The target was the chi subunit of DNA polymerase III from Gammaproteobacteria, part of the machinery that copies the bacterial chromosome.

Target sequence: MTQVDFYVLQENGSLTAHAAVGRIAEKALSRGHQIFVQVKDEAAAIALHDSLWTFREASFLPHAIAGTDDGEPLVIGWDEPPVEQDDVLINTTGAVPGHFARFGRLAEIVAPDAATLEASREAWRFYRDRGYPLAKHDLS

Starting minibinder, 75 residues: NLFEEEEDPEERQIREAIEALAREVKRRFQREIAEAGSPRARARVHRKYKGRIRFLWDLYLSLQEEAREERRRRQ

Predicted starting complex, target first:
């Protein structure tokens, strides 16, 4: 059953959503996980891809945009993930991804804007009401 | 928290050593991308440095696994 973790960012905090993705990914990748990062569209994928080069000076995360990937452990996409992706899903969209239950782990990244907070509260209720293991983490 | 695990001192030393190499690789990347004068040249620089980052990552995982195996043998 998918383990769901919400990572809630602070308004006016120093940690951006892109940097939060990078730090969560560093931990998961160091444990041998394969990650798919769900974003809303191609522009968001390009922006995250560029940010992961620079989110931390010392980072060394192999990453690629879906469709251009060649064995990278972190893949960024805006469409349905390839069926072989079933390990870790990092969601940045605020909406429940229809394919989440295929993954062993789901990380929901919650940015501090009002629309994302509202959507994330709805997503939290969705997972809770269906009995998924659920935890919340405040990031700063 | 599934994504926040404690790192023992030997694992930290390994990560910090690879991070020092990654800093140098990324400095060279920035220099070469700034000097690339065409989309084709930039694409070649990107491919070169994607490969170097992947090498560092594979080395990191290999050294981490070796450290974890040795720790298990001592316990």

The site centered on target W53 and the following loop, where F60 and P62 offered nonpolar surfaces among backbone hydrogen-bonding groups. Two binder helices lay across this region, while the binder's N-terminal tail reached target Y7 and H137. All structures and binding outcomes here were computed, not measured. Each trial mutated the baseline, meaning the best design so far.

In trial 1, the predicted interaction between the target and the R27Q/R54E variant suffered badly. Binder R27, in helix 1, had only grazed target E57, whereas R54, in helix 2, had rested against target P62 and hydrogen-bonded to the G71 backbone. The variant could not be placed reliably. A glutamate may have been repelled by target D70 and E72, but neither mutation was tested alone.

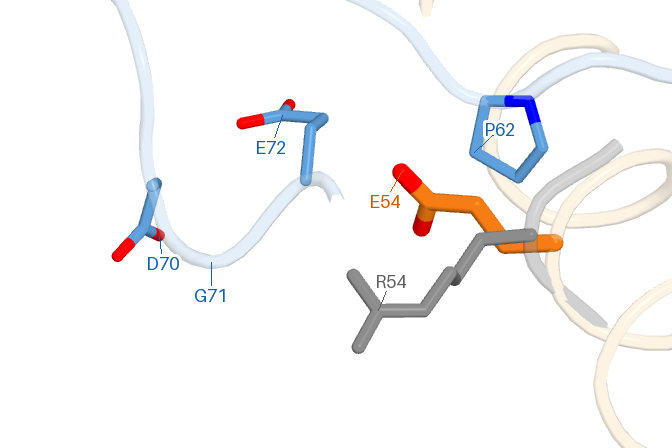
R54E near target P62, D70, G71 and E72, with the old side chain gray, the new one orange and target residues blue. In every panel, a dashed line is a polar contact in that particular model; only those that persist from model to model count as bonds in the text.

Trial 2, K26D/R27Q, gave a much worse predicted binder, with no dependable bound arrangement. From helix 1, binder K26 had hydrogen-bonded to the backbone of target W53, R56, E57 and S59, and to the S59 side chain. Lysine can donate hydrogen bonds to carbonyl oxygens and aspartate cannot, which offered a likely explanation, although R27Q could have contributed again.

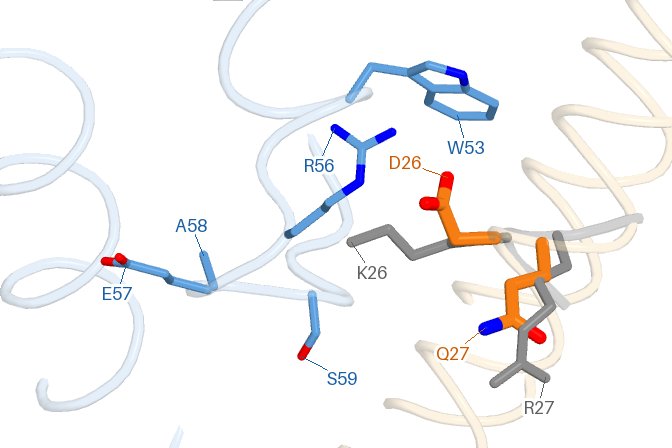
K26D/R27Q beside target W53, R56, E57 and S59.

In trial 3, N1Q/I53M sharply reduced modelled binding. The binder's N1 had hydrogen-bonded to target Y7 and H137, which glutamine merely brushed. In helix 2, I53 had fitted against target W53, F60 and P62, and methionine lost the proline contact. The branched isoleucine may have filled this spot better, though the tail also loosened, with binder F3 leaving target I24.

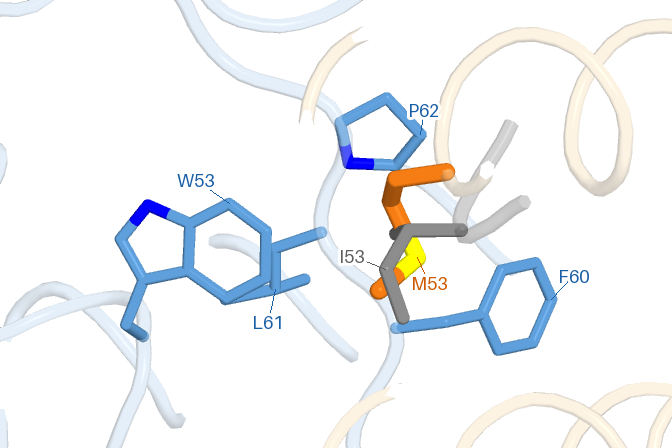
I53M among target W53, F60, L61 and P62.

According to the prediction for trial 4, L56S/L61A made the binder far worse at holding the target. These helix 2 leucines had made modest contacts, L56 skimming target F60 and L61 leaning on target S30. No trustworthy complex emerged. Since the lost contacts seemed small for such an effect, the leucines may also have supported the binder's own fold.

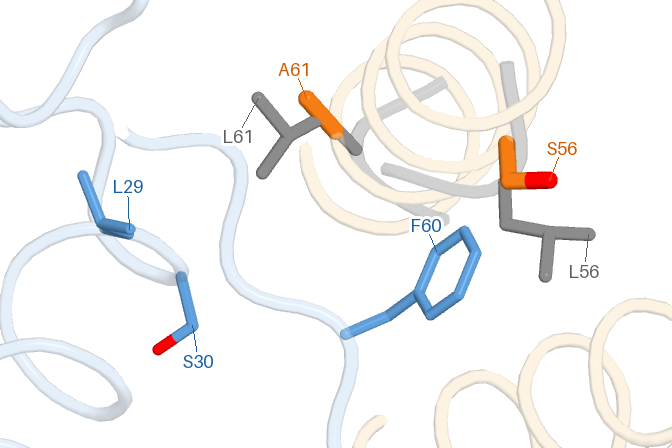
L56S/L61A near target L29, S30 and F60.

In trial 5, H46Y/K50R was computed to be favorable for binding. Binder H46, in helix 2, had lacked a steady partner, but tyrosine reached target H49 and W53. Arginine at binder position 50 kept the salt bridge to target E72 and added a hydrogen bond to the T68 backbone. The extra reach of either side chain could have helped, and both entered the baseline.

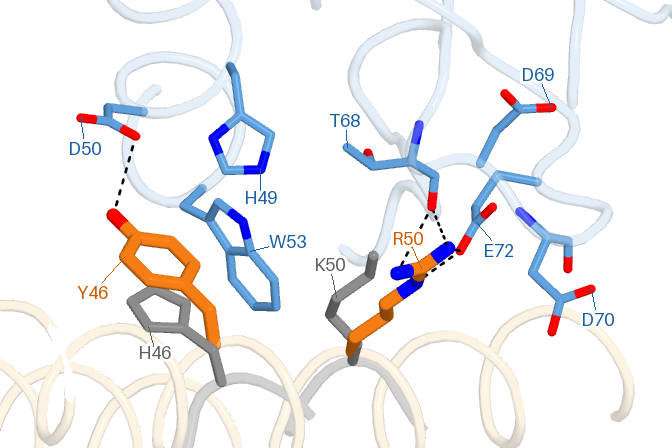
H46Y/K50R with target H49, W53, T68 and E72.

What R23V/Q30F did to predicted binding in trial 6 was strengthen it. In helix 1, valine gave up R23's salt bridge to target E57 but stayed against E57 and A58. Binder Q30 had scarcely reached target T54, whereas phenylalanine lay against both W53 and T54. Covering more of the tryptophan plausibly outweighed the lost charge pair, and both mutations were carried forward.

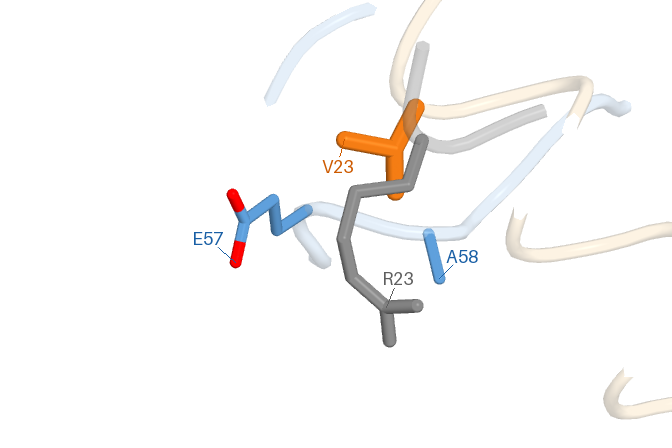
R23V beside target E57 and A58.

With K26E/L61H in trial 7, the modelled interaction suffered severely. The mutations removed the binder lysine that bonded to the target loop's backbone and the leucine that met target S30, and no reliable placement remained. As in trial 2, an acid facing carbonyl oxygens was a likely cause, though again it had not been tested alone.

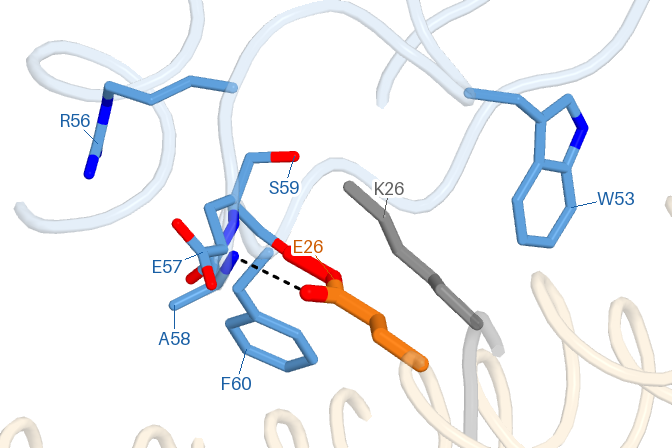
K26E with target W53 and the loop from R56 to F60.

Trial 8, R50K/R68F, brought essentially no change in expected binding. Binder K50 exchanged target T68 and E72 for contact with W53 and hydrogen bonds to H49 and the H63 backbone. Farther along helix 2, F68 lost the hydrogen bond to the target's S30 backbone but removed a positive charge near target R31. Gains and losses may have balanced, and the baseline stayed.

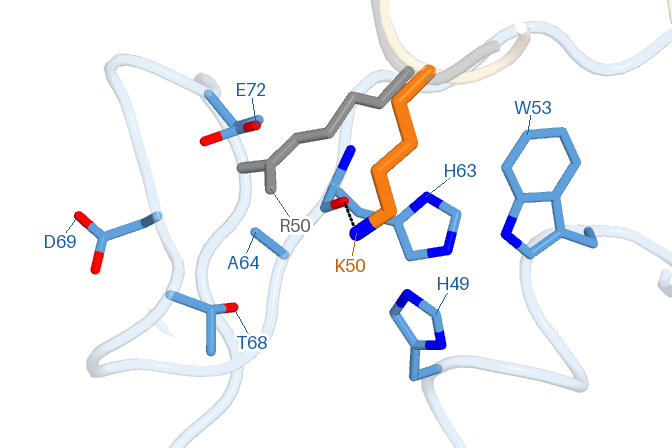
R50K among target H49, W53, H63, T68 and E72.

In trial 9, W57H boosted predicted binding. The helix 2 tryptophan had touched target L29, S30, F60, L61 and P62, and histidine kept only L29 and P62. However, binder I53 now reached target L61, and binder R50 settled against target A64 and E72. The smaller ring may have let the helix seat better. W57H joined the baseline.

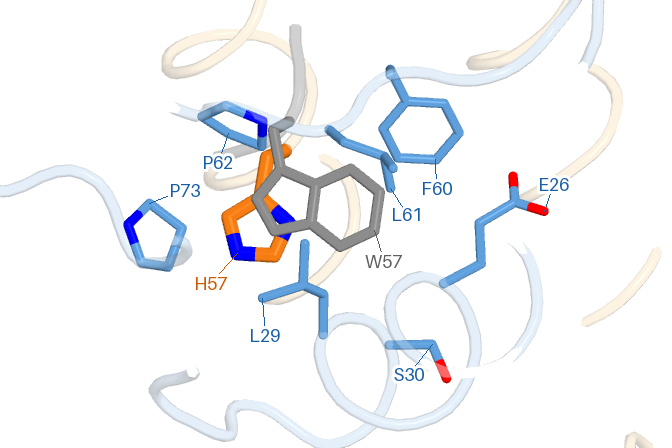
W57H near target L29, S30, F60, L61 and P62.

By the prediction for trial 10, F29I left the binder no better or worse at holding the target. Isoleucine in this helix 1 position met target W53 as phenylalanine had, suggesting that a ring was not required. The baseline kept F29.

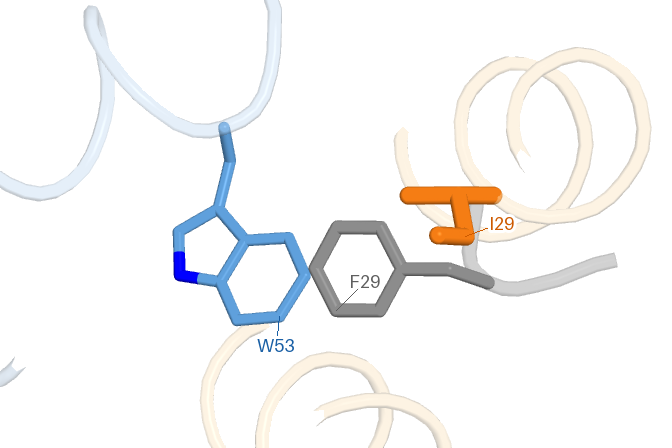
F29I beside target W53.

In trial 11, A22E/F30N was modelled as highly unfavorable. Glutamate in helix 1 still touched target F60, but placed a charge against a nonpolar ring, and binder I18 and E19 lost contact with that ring. Asparagine hardly reached target W53 and T54, which binder F30 had covered. Either loss of nonpolar packing could have been responsible.

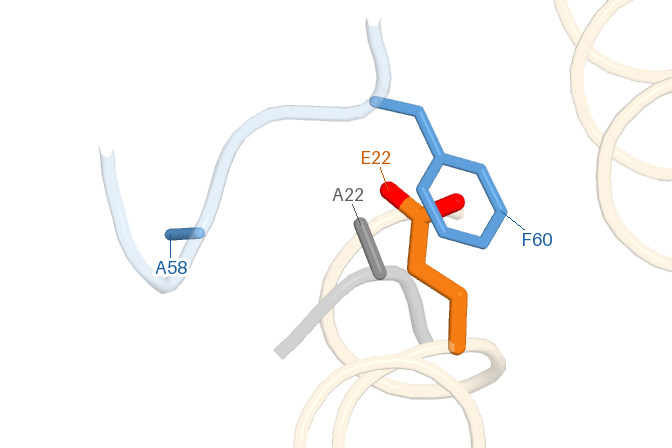
A22E near target A58 and F60, with the old binder laid onto the new pose.

What F29Y did to computed binding in trial 12 was leave it about as it was. Tyrosine preserved the contact with target W53, and its hydroxyl found no hydrogen-bond partner on the target. The mutation was not adopted.

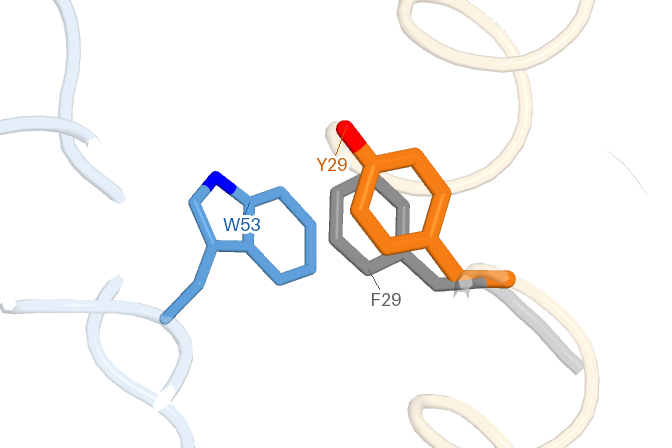
F29Y beside target W53.

In trial 13, the target's predicted interaction with the F29D/Y46W variant suffered greatly. Binder W46 kept target H49 and W53 and added H63, but binder D29 lost its hold on W53. Because isoleucine and tyrosine had been tolerated there, the short, charged aspartate was the likelier cause, though the bulky tryptophan could not be cleared.

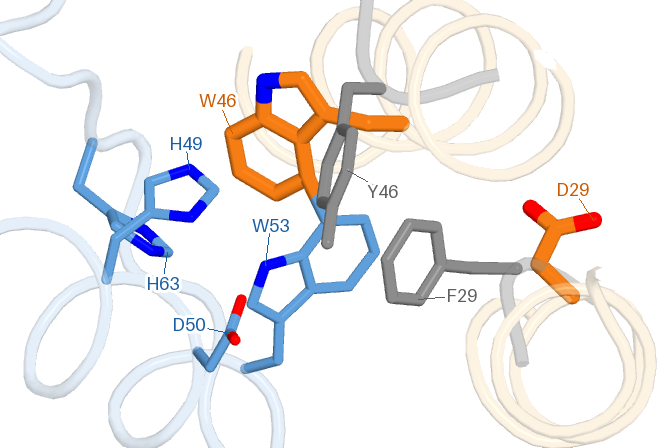
F29D/Y46W with target H49, D50, W53 and H63.

Trial 14, N1S, produced no real change in modelled binding and was not kept. Serine lost the tail's hydrogen bonds to target Y7 and H137, so these appeared dispensable. That pointed toward I53M as the problem in trial 3, although both the baseline and the substitution at position 1 differed.

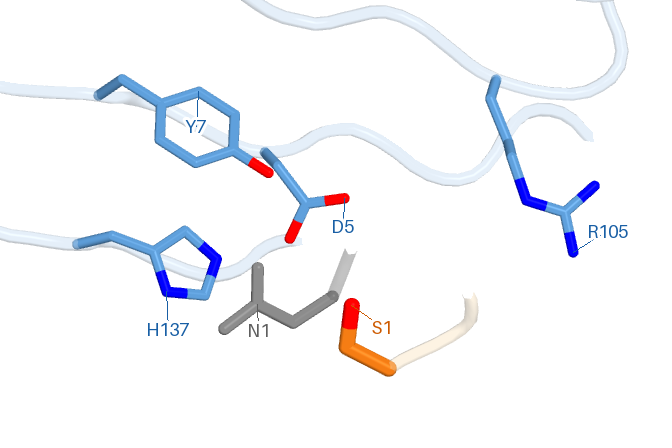
N1S near target D5, Y7, R105 and H137.

In trial 15, E4G/F29L did not appreciably alter expected binding, and the baseline stood. Position 4 of the binder's tail had no lasting target contact before or after. Leucine maintained the contact with target W53, again suggesting that various large hydrophobic side chains would serve.

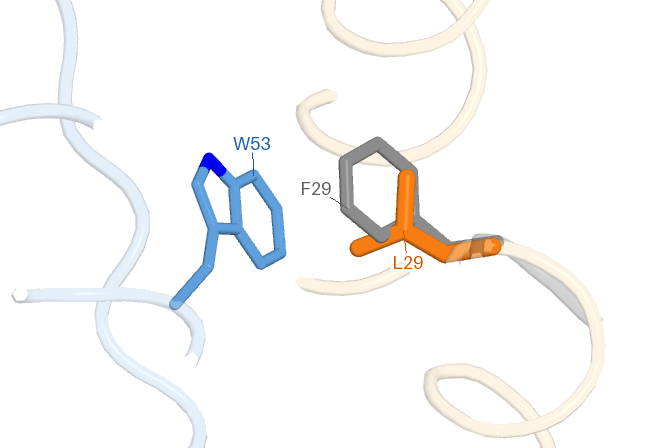
F29L beside target W53.

According to the prediction for trial 16, A22V/I53R made the binder much worse at holding the target. Valine touched target A58 and S59 as well as F60. Arginine gained hydrogen bonds to target L61 and H63 and a salt bridge to E72, but lost isoleucine's packing against target W53 and L61. Binder I18 also left target F60. Burying a charge or crowding the loop may have cost more than the new contacts returned.

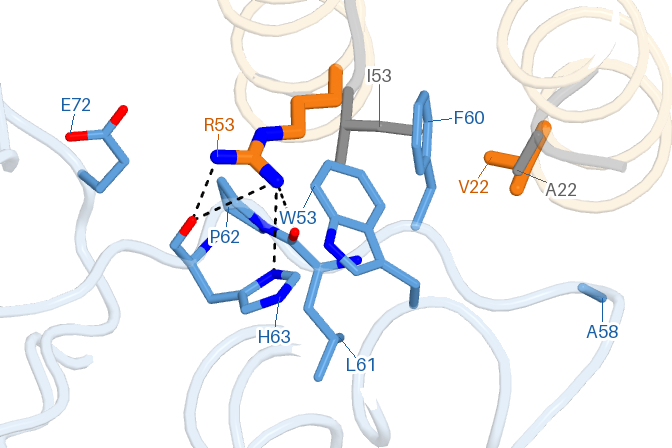
A22V/I53R among target W53, A58, F60, L61, H63 and E72.

The best design was the baseline from trial 9, carrying R23V/Q30F/H46Y/K50R/W57H, and it was predicted to bind far better than the starting design.

Final sequence: NLFEEEEDPEERQIREAIEALAVEVKRRFFREIAEAGSPRARARVYRKYRGRIRFLHDLYLSLQEEAREERRRRQ

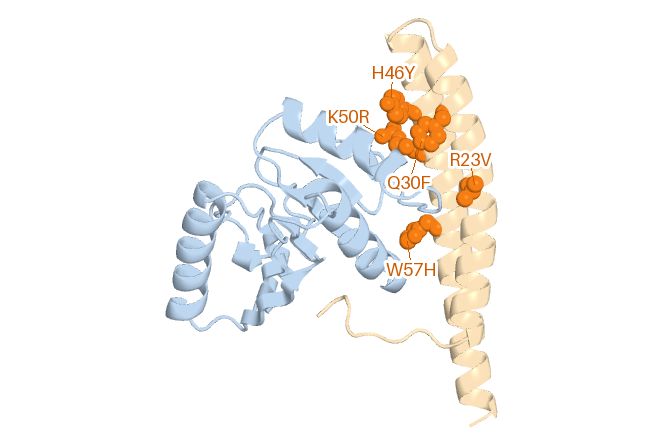
The whole final complex, with the target pale blue, the binder pale orange and side chains that differ from the start as orange spheres.

Overall, the predictions favored a binder that surrounded target W53, F60 and P62 with nonpolar side chains while donating hydrogen bonds to the loop's backbone. On the binder, that meant lysine at 26, a small alanine at 22, isoleucine at 53 and a sizeable hydrophobic residue at 29. Phenylalanine at 30 and tyrosine at 46 extended the cover over target W53, though each was favored as part of a pair, with V23 and R50 respectively. Histidine in place of tryptophan at 57 was the only gain traced to a single mutation. Binder arginines at 50 and 54 complemented target E72, while tail positions 1 and 4 appeared to matter little.

The disfavored variants, all double mutants, suggested what to avoid: acids at binder positions 22, 26, 29 and 54, methionine or arginine at 53, a small polar residue at 30, and loss of the leucines at 56 and 61.